# Following a minibinder design against a dimeric dUTPase

The target is a dimeric dUTPase from Eubacteriales, and the sequence shown may be just one domain of it.

Target sequence: MSKFIDLNYIKKEQKSFLEHLKSIKGINYQESKFEVPIWLTLALLTELVEVLNETKIHKWWDRSPVNQDRLKEELADLLSHLGNLANELDVDLIASVEETQTTSLENQFIYIAYKITTLPWRKMFGKHKLDTLIVKYVELVYSLGFDMEEIKEAYFKKMEMNYSDPKFMGS

Starting design: MKSIVEIYLELFKEHGSDKEKVLILVLEYLKANGILDDDDVAYTAKKLKSNPEYGKELVEAILEEQ

All structures and outcomes here come from computer prediction, with nothing measured in a lab. The starting design is a helical minibinder of 66 residues with no reliably predicted position on the target. It serves as the first template, the running best against which each new design is compared. Mutations always refer to the binder.

## 1. D39E and E57K

With D39E and E57K, predicted affinity rises. The binder now has a defined position, in which E39 on helix 3 forms a salt bridge with target K115 and rests against target H128. K57 on helix 4 makes no lasting contact. Glutamate's extra methylene may help the charge reach the lysine, although the two mutations are not separated. This design becomes the template.

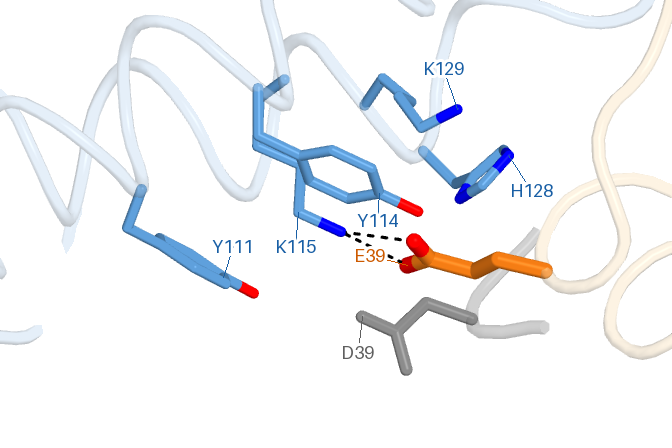
D39E near target K115 and H128, with the old side chain gray, the new one orange and target residues blue. Here and below, any dashes link polar atoms that lie close in one sampled model; the description keeps to bonds found in a majority of the models.

## 2. E39I and Y43S

The pair E39I and Y43S is predicted to be very harmful, and the binder loses its defined position. Isoleucine cannot keep the salt bridge to target K115, while serine lacks the ring that Y43 lays against target H128. Either loss could be responsible.

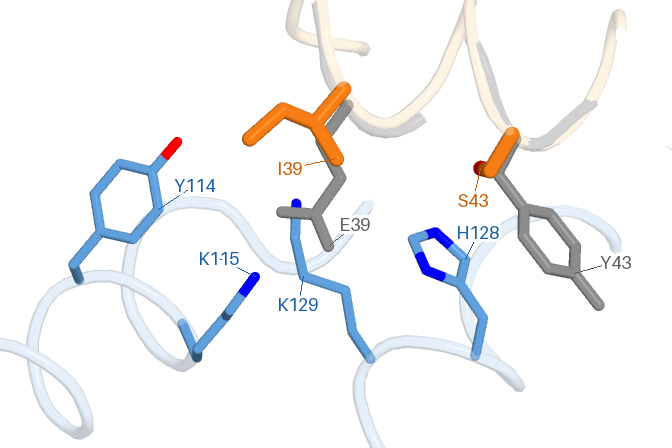
E39I and Y43S overlaid on the template's pose, near target K115 and H128.

## 3. D18E and A32N

When D18E is combined with A32N, predicted affinity falls sharply and no reliable pose remains. Neither D18, in a loop, nor A32, on helix 2, touches the target consistently in the template, so the contacts do not explain this result.

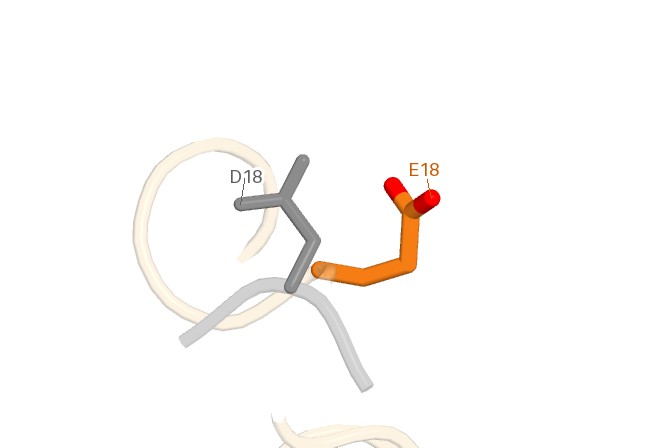
D18E overlaid on the template's pose, with no target residue close enough to draw.

## 4. D37L and Y54R

D37L together with Y54R is predicted to be strongly harmful, leaving the placement uncertain. Loop residue D37 pairs with target K129 in the template, and leucine has no charge to offer that lysine. Y54 on helix 4 only grazes target M124. The lost salt bridge is the more obvious suspect, but Y54R may contribute.

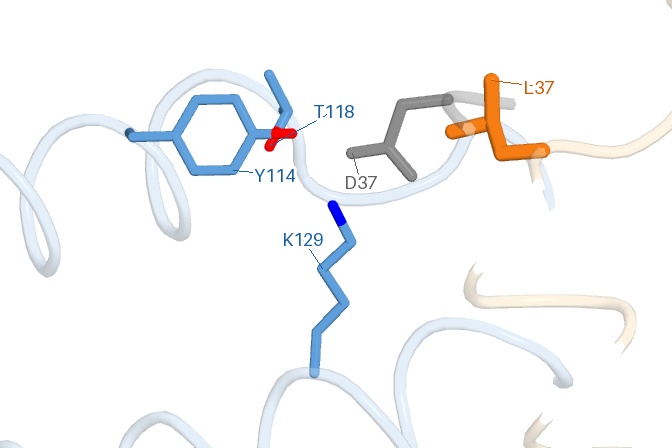
D37L beside target Y114, T118 and K129.

## 5. Y54V and E65I

Introducing Y54V and E65I makes predicted affinity fall steeply, with no settled pose. In the template, E65 on helix 4 lies against target F34 and M124 and forms a salt bridge with target R122. Isoleucine could supply nonpolar surface but not the charge. Y54 is also replaced here, as in design 4, so its role remains open.

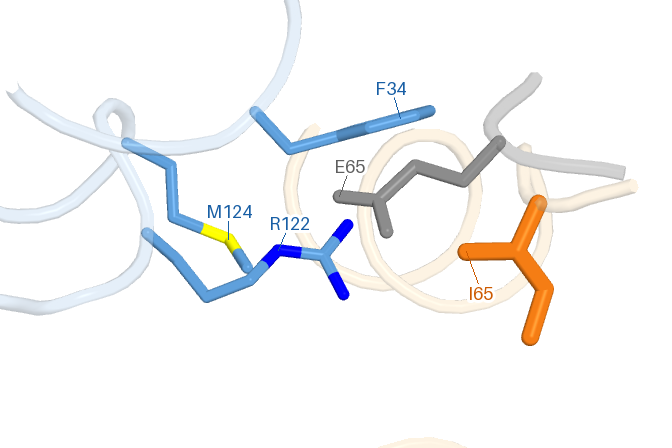
E65I beside target F34, R122 and M124.

## 6. L36I, E64K and E65A

The combination of L36I, E64K and E65A is predicted to be very harmful, and the binder cannot be placed reliably. The template's E64 and E65 form salt bridges with target K33 and R122, respectively, and both touch target F34. One charge is now reversed and the other removed, which probably suits those basic partners poorly. L36I also reshapes the loop side chain that meets target P120 and F125.

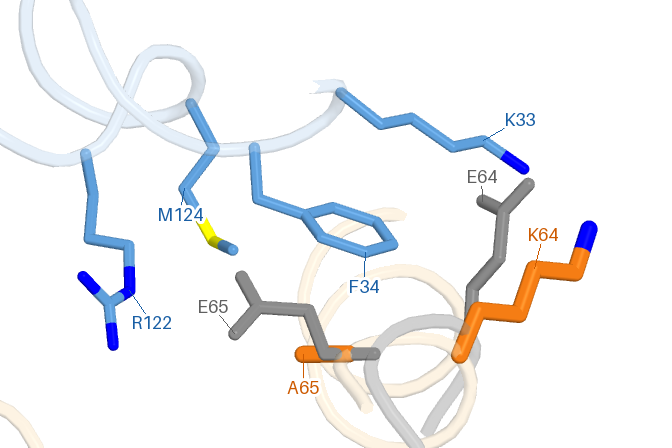
E64K and E65A overlaid on the template's pose, near target K33, F34 and R122.

## 7. L27V, I35G and V59I

With L27V, I35G and V59I, predicted affinity rises sharply. The contacts at these positions hardly change: V27 on helix 2 meets target F125 as leucine did, G35 still just brushes target P120, and I59 on helix 4 makes no persistent contact. Glycine may let the loop adopt a better backbone shape, but the contacts leave the gain unexplained. All three mutations enter the template.

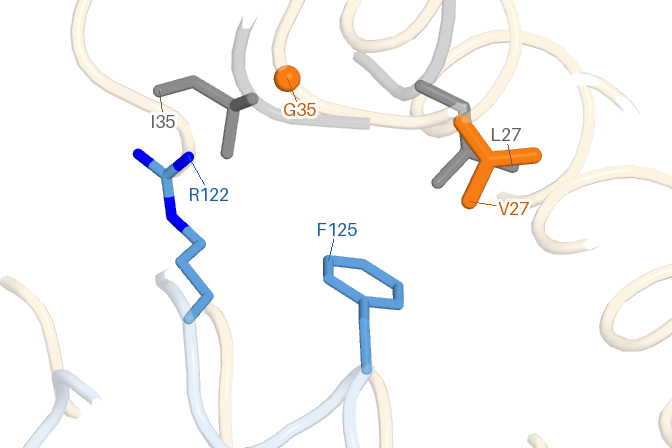
L27V and I35G near target R122 and F125.

## 8. Y43V and E64S

Y43V paired with E64S makes predicted affinity fall a long way, and the binder shifts. Whereas Y43 rests on target H128, V43 meets target D131, T132 and V135. S64 loses the glutamate's contact with target F34.

Binder L36 moves from target P120 to H128 and K129, and binder D37 gains a hydrogen bond to target Y111. Meanwhile, binder I4 and V27 leave target R122 and F125. The larger side chains at 43 and 64 may help hold the original alignment.

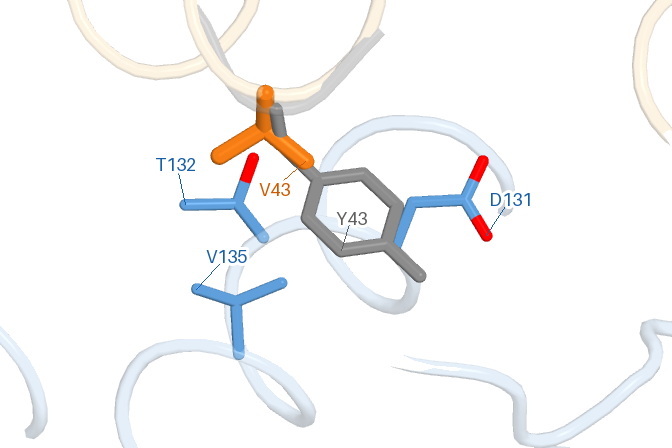
Y43V near target D131, T132 and V135, with the old binder overlaid on the new pose.

## 9. I4W and E39W

Two tryptophans, I4W and E39W, are predicted to be severely harmful, and no dependable pose emerges. I4 on helix 1 leans on target R122, where a bulky ring may not fit. W39 also gives up the charge that pairs with target K115, as I39 did in design 2.

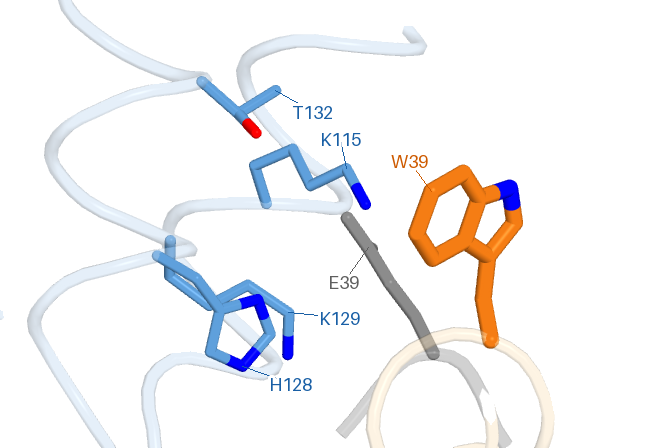
E39W overlaid on the template's pose, near target K115, H128 and K129.

## 10. I4L and L58I

I4L and L58I together are predicted to be harmless, with essentially no change in affinity. L4 keeps the contact with target R122. On helix 4, I58 touches target M124 and F125 more lightly than leucine does, while binder E65 gains packing against target R122. These swaps preserve size and hydrophobicity, which may be why they are tolerated. The template stays as it is.

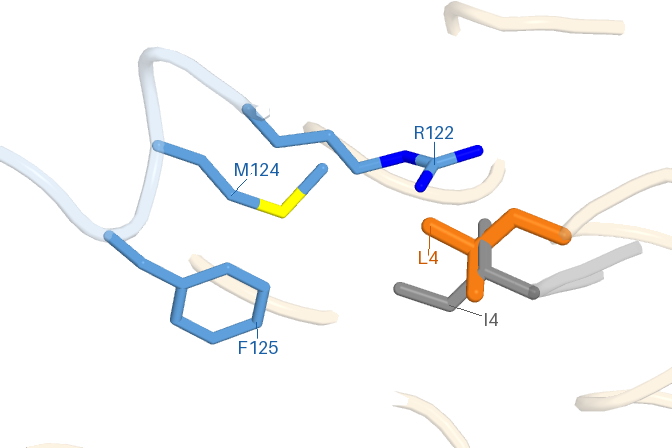
I4L near target R122, M124 and F125.

## 11. V27E, L36F and L58V

After V27E, L36F and L58V, predicted affinity falls drastically and the pose becomes uncertain. All three template residues pack around target F125, with L36 also meeting target P120 and L58 meeting target M124. The mutations put a charge into this nonpolar cluster, enlarge one member and shrink another. Any of these could spoil the fit.

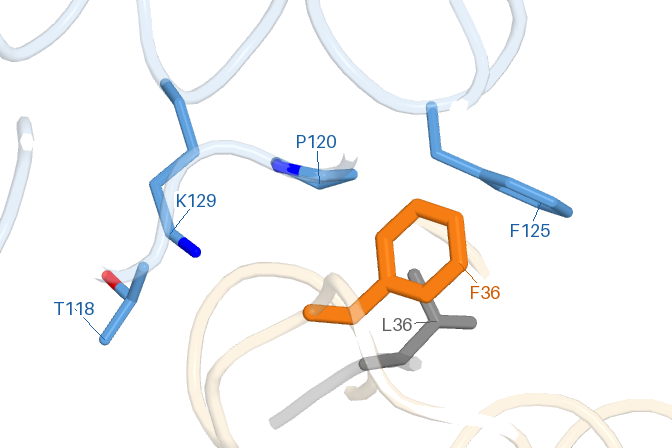
L36F overlaid on the template's pose, near target P120 and F125.

## 12. D40S and E64Q

D40S with E64Q is predicted to be helpful. S40 on helix 3 keeps aspartate's hydrogen bond to target H128 but gives up its salt bridge with target K129. Binder E39 now pairs with that lysine and leaves target H128. Q64 touches target F34 more lightly than E64 did.

Nearby, binder G35 gains a backbone-to-backbone hydrogen bond with target W121, and binder D37 settles against target T118. Removing one charge from this crowded acidic stretch may let its neighbours sit better, though E64Q could share the credit. This design is the new template.

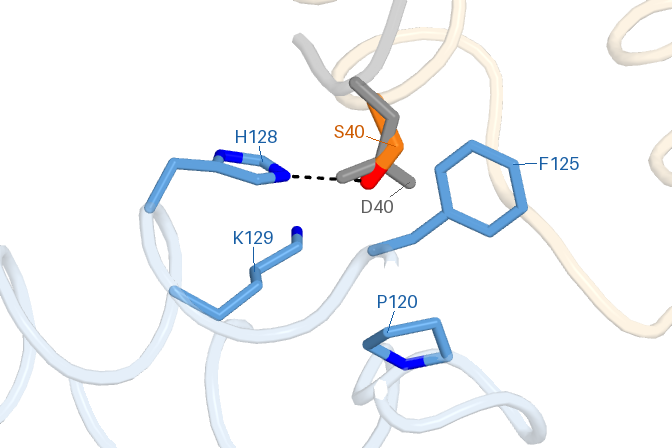
D40S near target F125, H128 and K129.

## 13. G35I and E39D

Restoring two starting residues through G35I and E39D is predicted to be highly harmful, and the defined pose disappears. Isoleucine may restrict the loop shape that lets G35 bond with the backbone of target W121. Aspartate keeps E39's charge but may be too short to bridge target K115 and K129.

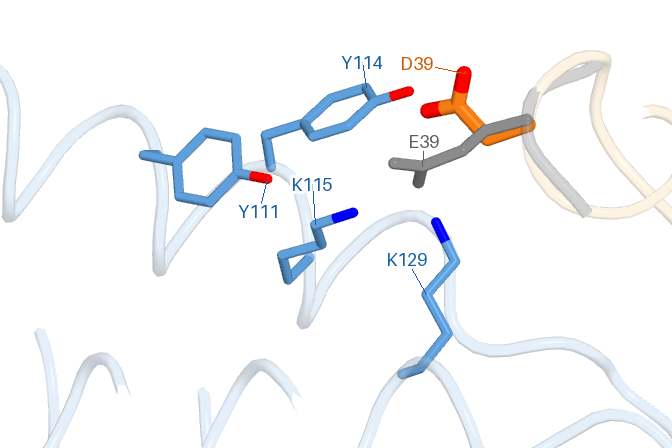
E39D overlaid on the template's pose, near target K115 and K129.

## 14. D18E, E39D and Q64E

With D18E, E39D and Q64E, predicted affinity falls heavily and the placement is again unreliable. D18 has no regular target partner, and Q64, which skims target F34, returns to a residue that earlier templates accommodate. Shortening E39 is therefore a plausible cause, although D18E also appears in the large drop of design 3.

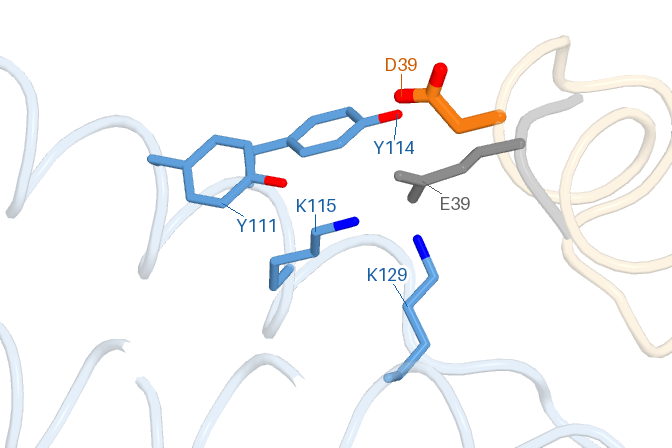
E39D overlaid on the template's pose, beside target Y111, Y114, K115 and K129.

## 15. L48I and Q64K

Combining L48I and Q64K is predicted to be harmful, though the binder keeps a defined pose. Position 48 on helix 3 has no sustained contact before or after, and K64 brushes target F34 much as glutamine does. Elsewhere, binder V27 loses target F125, binder T44 picks it up, and binder I4 gains target M124. This repacking may account for the decline, but its trigger is unclear.

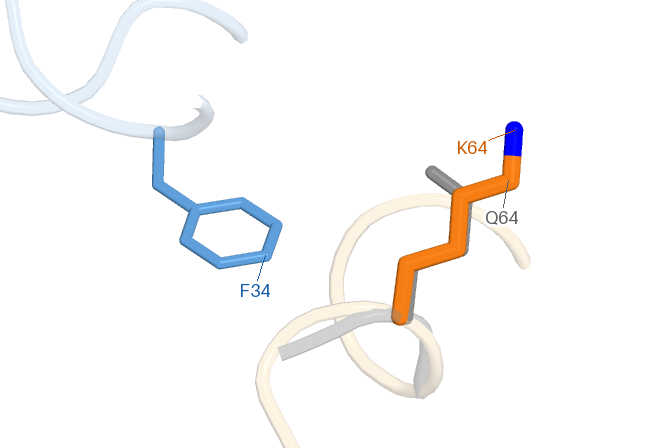
Q64K beside target F34.

## 16. S40Y and E65A

S40Y and E65A make predicted affinity fall substantially, with no stable placement. Tyrosine is probably too large to reproduce serine's hydrogen bond to target H128. Alanine removes E65's salt bridge with target R122 and most of the side chain that lies against that arginine and target F34.

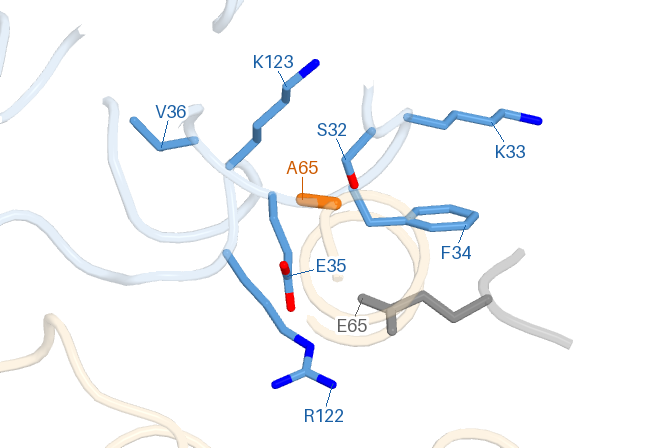
E65A overlaid on the template's pose, near target F34 and R122.

## 17. G35S and Y43E

G35S alongside Y43E is predicted to be very harmful, leaving no trustworthy pose. Even serine restricts the backbone more than glycine, which could disturb the hydrogen bond to target W121. Y43E replaces the ring against target H128 with another charge near the binder's acidic stretch. Their separate effects are unknown.

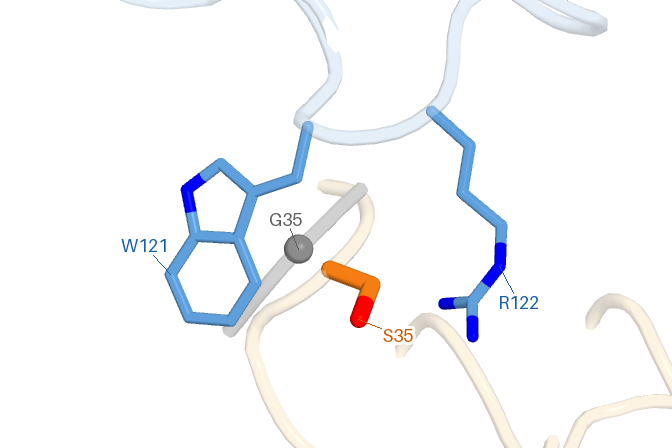
G35S overlaid on the template's pose, near target W121 and R122.

## The final design and what the target favors

The best design overall is design 12, which carries L27V, I35G, D39E, D40S, E57K, V59I and E64Q. Its interface is confidently modelled, and its predicted affinity is far above that of the start.

Final design: MKSIVEIYLELFKEHGSDKEKVLILVVEYLKANGGLDDESVAYTAKKLKSNPEYGKKLIEAILQEQ

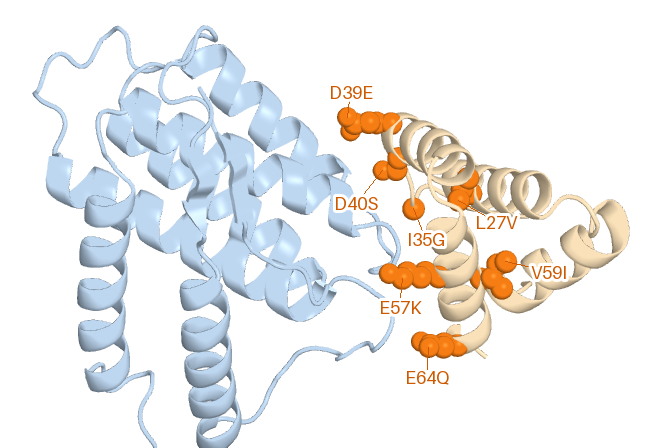
The final complex, with the target pale blue, the binder pale orange and side chains that differ from the start as orange spheres.

Because the mutations come in groups, individual preferences remain inferences. The predictions favor a nonpolar centre, with binder V27, L30, L36 and L58 around target F125, binder A61 and I62 on target M124, and isoleucine or leucine at binder position 4 against target R122.

Around that centre, they favor acids that reach the target's basic residues: binder D37 for K129, E39 for K115 and K129, and E65 for R122. Target H128 appears to suit a small hydrogen-bonding side chain at binder position 40 and tyrosine at 43. Glycine is favored at binder position 35, where the backbone meets target W121, and the best design has neutral glutamine at 64.

The predictions argue against shortening E39, stripping the charge from D37, E39 or E65, or replacing G35 or Y43. They also discourage large rings at binder positions 4, 36 and 40, and a charge in the cluster around target F125.